Substitutions in a minibinder against a type III secretion chaperone

The target was a type III secretion system chaperone from Pseudochelatococcus lubricantis, possibly a single domain of it.

Target sequence: MSTLADPTFLFSEFGRKLGLPDLKLDDNNAIRLTFDDIVIDAQYDPDKRHLILLSVIGNLPAAVDTERYANLLEVNLAGLLVGTGAIGLDRQENRLIYADHLSFEGLEQAAFEEFFRQSVNVAEAWRNLISSREFTADARPDAVSAGEQLASLRV

Starting design: SDKEEFKKKVQEAYAEAFKALSEGNLDGISVSLEVPSKKDPSKKRTVSLRINLERVALLLKDADDKTKAVKALFDRVLPFALAFFDAVR

The predicted pose of the binder on its target:
Amino acid sequence: MSTLADPTFLFSEFGRKLGLPDLKLDDNNAIRLTFDDIVIDAQYDPDKRHLILLSVIGNLPAAVDTERYANLLEVNLAGLLVGTGAIGLDRQENRLIYADHLSFEGLEQAAFEEFFRQSVNVAEAWRNLISSREFTADARPDAVSAGEQLASLRV
Amino acid sequence: SDKEEFKKKVQEAYAEAFKALSEGNLDGISVSLEVPSKKDPSKKRTVSLRINLERVALLLKDADDKTKAVKALFDRVLPFALAFFDAVR
């Protein structure tokens, strides 16, 4: 009995449910899908039998300091508790990219489709995080700014 | 608010996770809340998040103080969970 999931069939059935006829990998085993503002780039590796997923979630603010990177890395680690993907930094383009992968070993259609749905939600969550007021603020307040906050509370 | 209720459910999952880990139960913990859709309040959306306890156990394998380590990890889950709530609803 074959255990091989067929990417042609999986994408075709997925496309049928999305109203996208002839959804298929291109000649480089790649595909681009867009869900509202979220762009998903995926590429299938037939030798390793897995799909790599990438989604650009945004650019870092110009004034990102070491503390902001540390916080981002801490949340990234916590993301492993709720999923399999993670973010990385593309230094040349100064952008954050969400990456995940999906093994095709024993993969069922429902799990294939859920992977894309979940990936879109997680990418959007990352976008919301890096767009939040707390993350987009200028470099962390210096000691003078922190002292001024405490002094105003005492007044 | 629905966001504060979801936050409380995530925080309650901390205690549930600790109990499950102490019992060797790694089946994971789901947190969910049904809320009015942000785009169309006349419709309902279920926001659901599953915490992978196998990975929690792996990350804590060599921790000196596992209770402190579990809490620290789950405190980092919370901001992600709230951003996820906003994205899904």

The starting design, an 89-residue minibinder, could not be placed on the target with any confidence. Each round made one substitution in the working design, the best binder so far, and was compared with it. All structures and binding outcomes here were computed, not measured.

Round 1. With Ala87Asn in place, the binder was predicted to bind worse. This put a polar amide in the binder's third helix. Neither version settled reliably on the target, so no contact could explain the decline. Ala87 stayed.

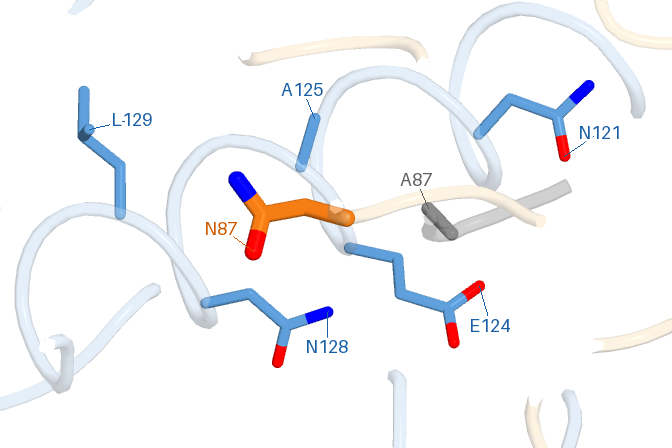
Ala87Asn near target Asn121, Glu124, Ala125, Asn128 and Leu129, with the old side chain gray, the new one orange and target residues blue. Here and below, any dashes link polar atoms that lie close in one sampled model; the text goes by what most predictions agree on, which may be fewer bonds.

Round 2. After Pro79Ile, the modelled binder bound far more readily. It now had a credible pose, with the new isoleucine in the third helix resting against target Val75. Proline lacks a backbone NH and disrupts helices, so the substitution may have both steadied the helix and supplied a nonpolar contact. It entered the working design.

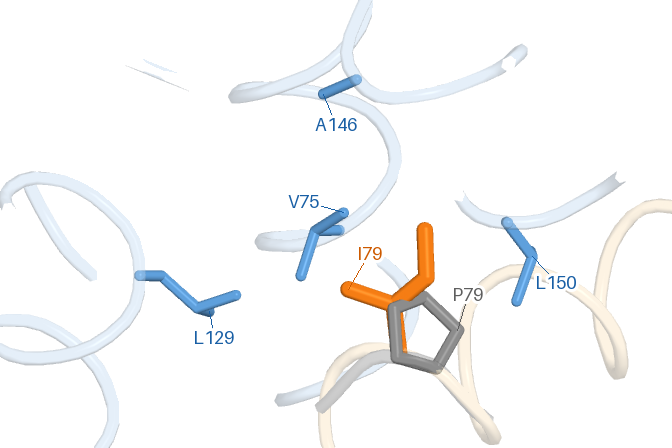
Pro79Ile with target Val75, Leu129, Ala146 and Leu150.

Round 3. Ser30Asn seemed to leave predicted affinity about the same. Neither side chain at this position in the binder's first strand kept a consistent hold on the target, which probably made one small polar residue as good as another. Ser30 was retained.

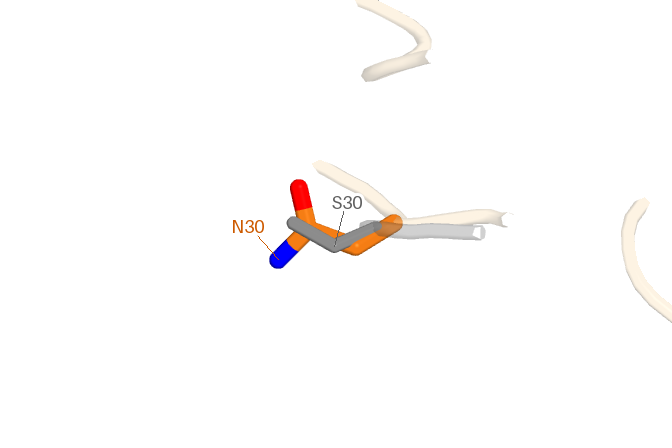
Ser30Asn, with no target residue near enough to draw.

Round 4. With Arg76Gly in place, the binder was expected to bind better. The arginine, in the third helix, had lain against target Glu74 and Val75 and formed a salt bridge with Glu74; glycine only grazed those residues and Ala78. The pose shifted, however, bringing binder Phe18, Lys66 and Val77 against target Leu150, Leu153 and Leu81, respectively. Removing the long side chain apparently allowed a fit worth more than the salt bridge. Gly76 joined Ile79 in the working design.

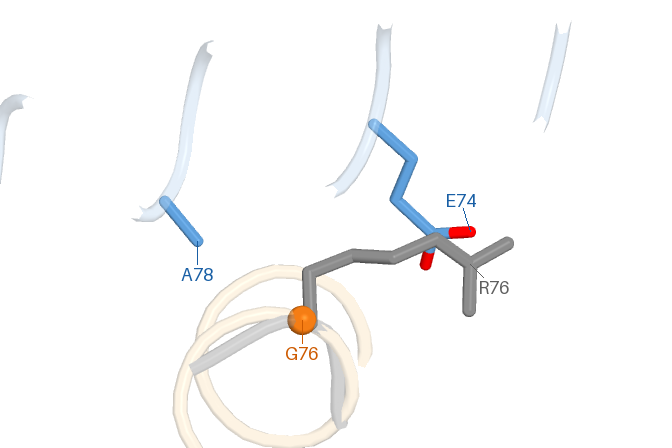
Arg76Gly with target Glu74 and Ala78, the old binder laid onto the new pose.

Round 5. Carrying Phe84Val, the binder bound less readily in the prediction. The phenylalanine, in the third helix, had sat against target Asn121 and Val122, whereas valine just brushed Val122 and Ala125. The binder moved, gaining contacts that included target Arg154 and Val155 but losing those of its Phe18 with Leu150, Lys66 with Leu153 and Ile79 with Pro141. Valine was probably too short, and its branching next to the backbone suits helices poorly. Phe84 stayed.

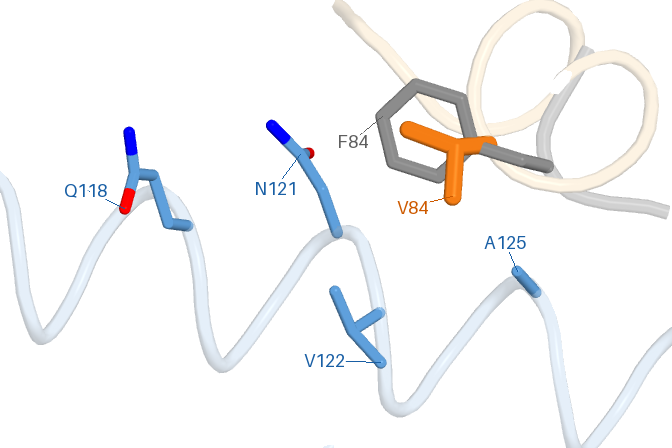
Phe84Val with target Gln118, Asn121, Val122 and Ala125.

Round 6. Phe74Trp appeared to diminish computed affinity. The phenylalanine, also in the third helix, had only skimmed target Ala143, and tryptophan found no lasting partner. The pose changed and the contacts gained in round 4 disappeared, suggesting that the larger ring disturbed the helix's seating. The substitution was dropped.

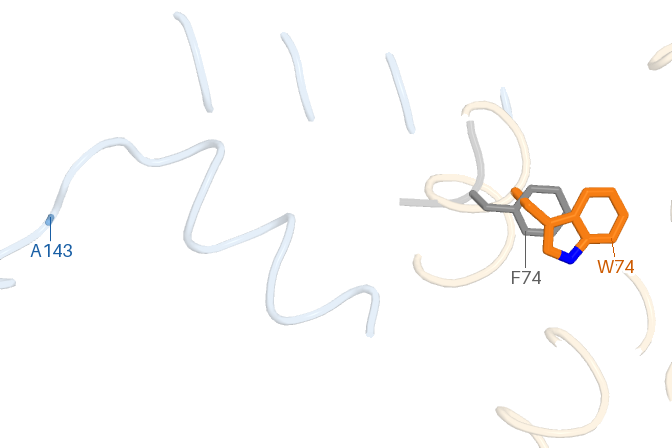
Phe74Trp beside target Ala143.

Round 7. With Val77Asp in place, predicted binding was far worse. The valine had nestled against target Leu81 from the third helix, and with aspartate the binder no longer had a dependable pose. Pressing a carboxylate against leucine would strip away its water without offering a polar partner, a likely cause. Val77 stayed.

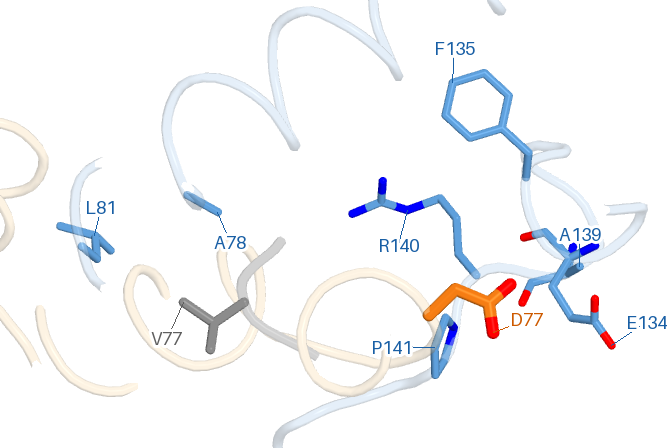
Val77Asp laid onto the earlier design's pose, with target residues including Ala78, Leu81, Arg140 and Pro141.

Round 8. After Phe84Thr, the modelled binder bound far less readily. Threonine gave up the phenylalanine's contacts with target Asn121 and Val122 and scarcely reached Ala125. The binder shifted and lost the same distant contacts as in round 5, which gains such as a salt bridge from its Arg89 to target Asp36 did not offset. Threonine resembles valine in shape, so its hydroxyl may have added a polarity penalty to poor reach. Phe84 was kept.

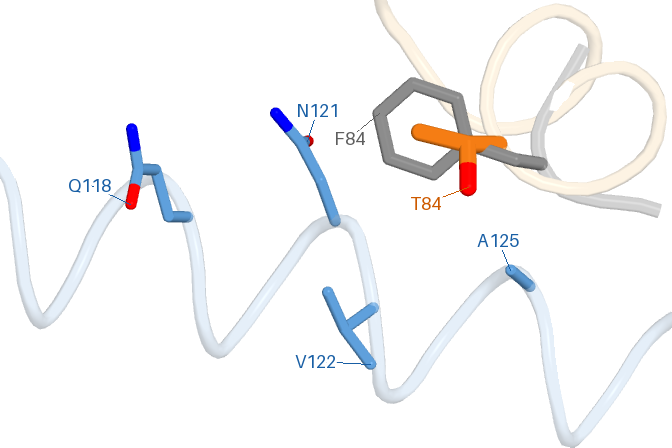
Phe84Thr with target Gln118, Asn121, Val122 and Ala125.

Round 9. Val77Arg seemed to diminish predicted affinity sharply. The valine's contact with target Leu81 again gave way to an uncertain placement of the whole binder. Since opposite charges had fared alike, the site probably called for a compact nonpolar side chain. The working design was unchanged.

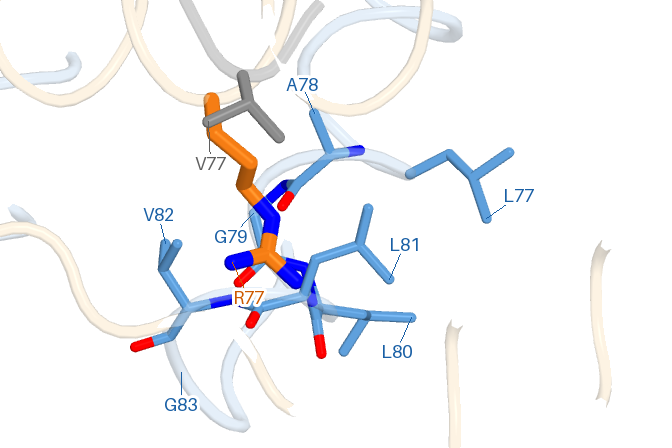
Val77Arg laid onto the earlier design's pose, with target Leu77 through Gly83.

Round 10. With Phe80Ile in place, the binder was expected to bind far worse. From the third helix, the phenylalanine had spanned target Val75, Gly79, Val82, Val122 and Trp126; isoleucine kept only Val75 and Trp126. Binder Ile79 picked up target Leu129, but binder Phe18, Leu49 and Lys66 lost contacts. A nonpolar side chain was not enough by itself, probably because this pocket needed the breadth of a ring. Phe80 stayed.

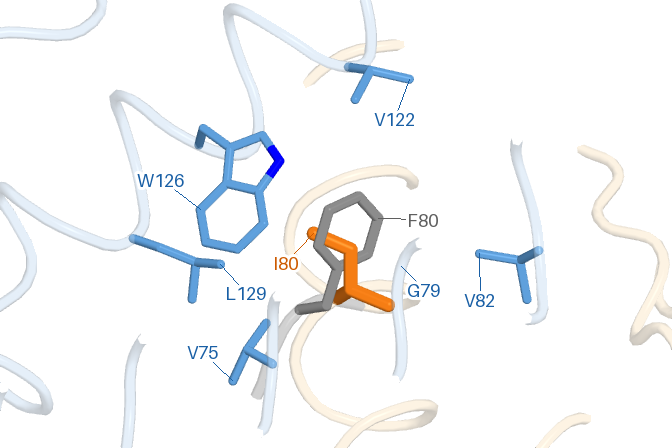
Phe80Ile with target Val75, Gly79, Val82, Val122, Trp126 and Leu129.

Round 11. Carrying Leu78Ala, the binder bound much less readily in the prediction. The leucine had reached from the third helix to Pro141 and Ala143 in a target loop, and alanine held neither. The pose moved, and binder Ile79 also left Pro141, while Phe18 and Lys66 lost their partners. Leucine's length likely helped secure that loop, and it was retained.

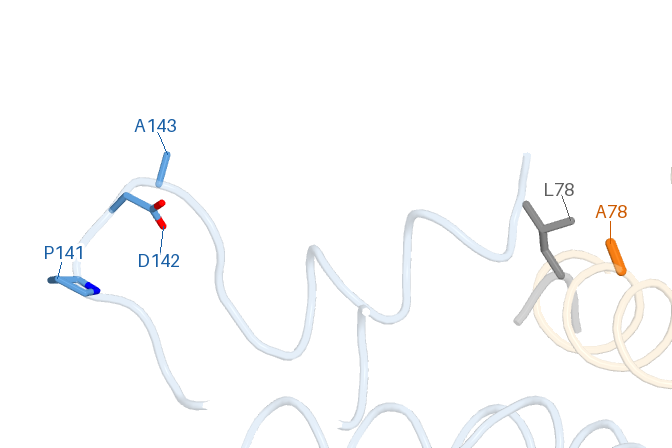
Leu78Ala with target Pro141, Asp142 and Ala143.

Round 12. Leu82Glu appeared to diminish computed affinity greatly. Neither residue at this third-helix position touched the target consistently, so direct contacts did not explain the result. The pose nevertheless shifted, with losses at binder Phe18, Lys66 and Ile79. The charge may have upset the binder's own packing. Leu82 stayed.

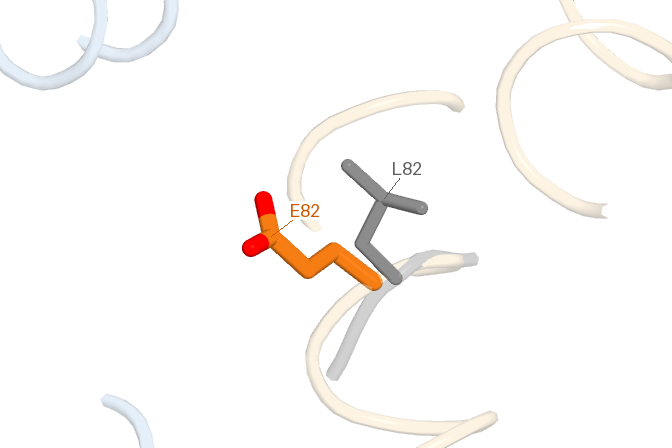
Leu82Glu, the old binder laid onto the new pose, with no target residue near enough to draw.

Round 13. With Phe84Leu in place, the binder was predicted to bind better. Leucine kept the contact with target Asn121 and traded Val122 for Ala125, while binder Thr67 gained a hydrogen bond to the backbone of target Leu153. Leucine is longer than valine or threonine and more comfortable in a helix, so the site seemed to reward nonpolar reach without requiring a ring. Leu84 joined Gly76 and Ile79 in the working design.

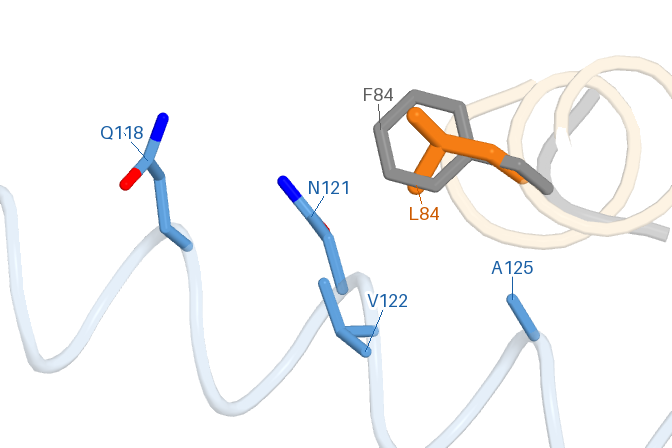
Phe84Leu with target Gln118, Asn121, Val122 and Ala125.

Round 14. After Asp75Pro, the modelled binder bound less readily. The aspartate had hydrogen-bonded to the backbone of target Ala143, despite lying near the like charge of Asp142. Proline only grazed target Glu74, and in the altered pose binder Tyr14 left target Ala143, Val144 and Leu150. Losing the hydrogen bond and straining the third helix probably outweighed any relief from repulsion. Asp75 stayed.

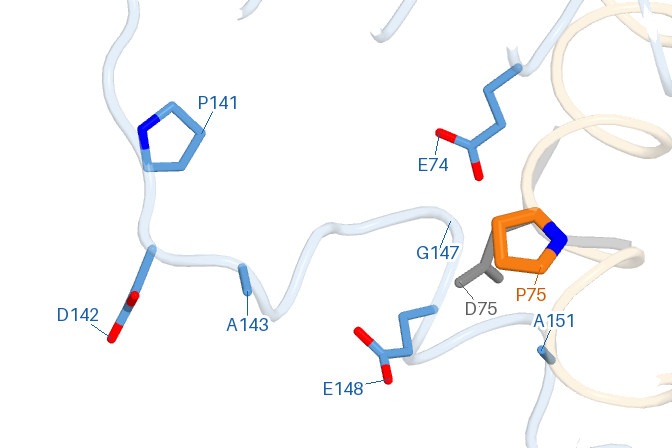
Asp75Pro with target residues including Glu74, Pro141, Asp142 and Ala143.

Round 15. Lys71Trp seemed to diminish predicted affinity severely. This third-helix lysine had formed a salt bridge with target Asp142 and lain against Val144, a likely double use of its charged tip and nonpolar stem. Tryptophan did neither, and as the binder shifted, its Tyr14 and Phe18 also lost contacts with that stretch of the target. Lys71 was kept.

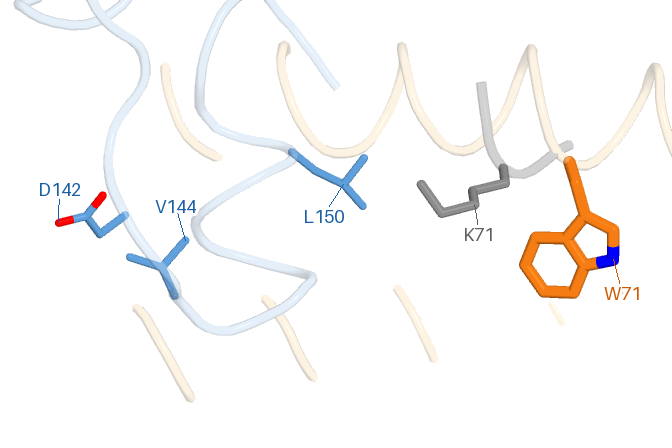
Lys71Trp with target Asp142, Val144 and Leu150.

Round 16. With Gln11Met in place, the binder was expected to bind worse. The glutamine, in the first helix, had hydrogen-bonded to the backbone of target Asp142 and rested against Ala143 and Ser145. Methionine kept no stable contact, the pose moved, and binder Tyr14 lost its hold. The side chains are similar in size, so the missing amide probably mattered. Gln11 stayed.

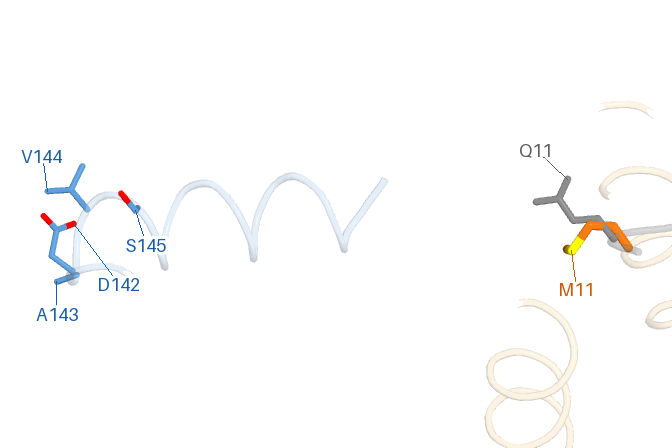
Gln11Met with target Asp142, Ala143, Val144 and Ser145.

The best design overall came from round 13 and carried Arg76Gly, Pro79Ile and Phe84Leu. It had a confidently modelled interface and was predicted to bind far better than the start.

Final design: SDKEEFKKKVQEAYAEAFKALSEGNLDGISVSLEVPSKKDPSKKRTVSLRINLERVALLLKDADDKTKAVKALFDGVLIFALALFDAVR

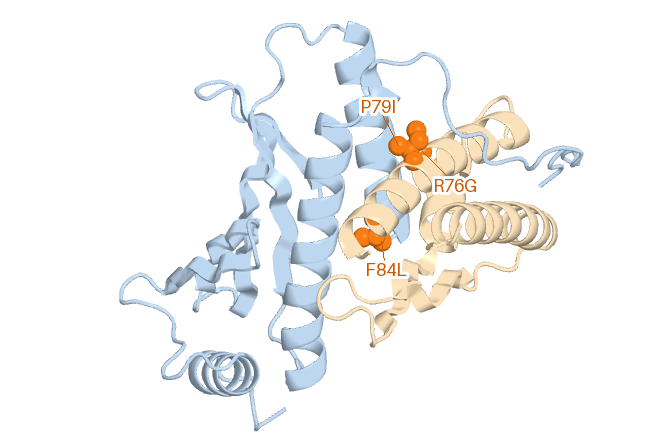
The whole final complex, with the target pale blue, the binder pale orange and side chains that differ from the start as orange spheres.

The predictions favored a binder whose third helix laid nonpolar side chains across the target's helices. That meant compact Val77 against target Ala78 and Leu81, Ile79 against Val75 and Pro141, broad Phe80 in the pocket lined by Val82, Val122 and Trp126, and Leu84 reaching Asn121 and Ala125. Glycine was preferred to arginine at binder position 76, even at the cost of a salt bridge.

Along the target's C-terminal loop, the predictions favored mixed chemistry. Binder Leu78 and, in the final model, Leu82 met Pro141; positive Lys71 paired with Asp142; and Gln11 and Asp75 hydrogen-bonded to the loop's backbone. Binder Tyr14, Phe18 and Lys66 covered the stretch from Ala143 to Val155. They were never substituted, but their contacts often vanished in designs predicted to be weaker.

Within the binder, the predictions disfavored charge at positions 77 and 82, proline at 75 and 79, smaller side chains at 78 and 80, valine or threonine at 84, tryptophan at 71 and 74, and methionine in place of the amide at 11.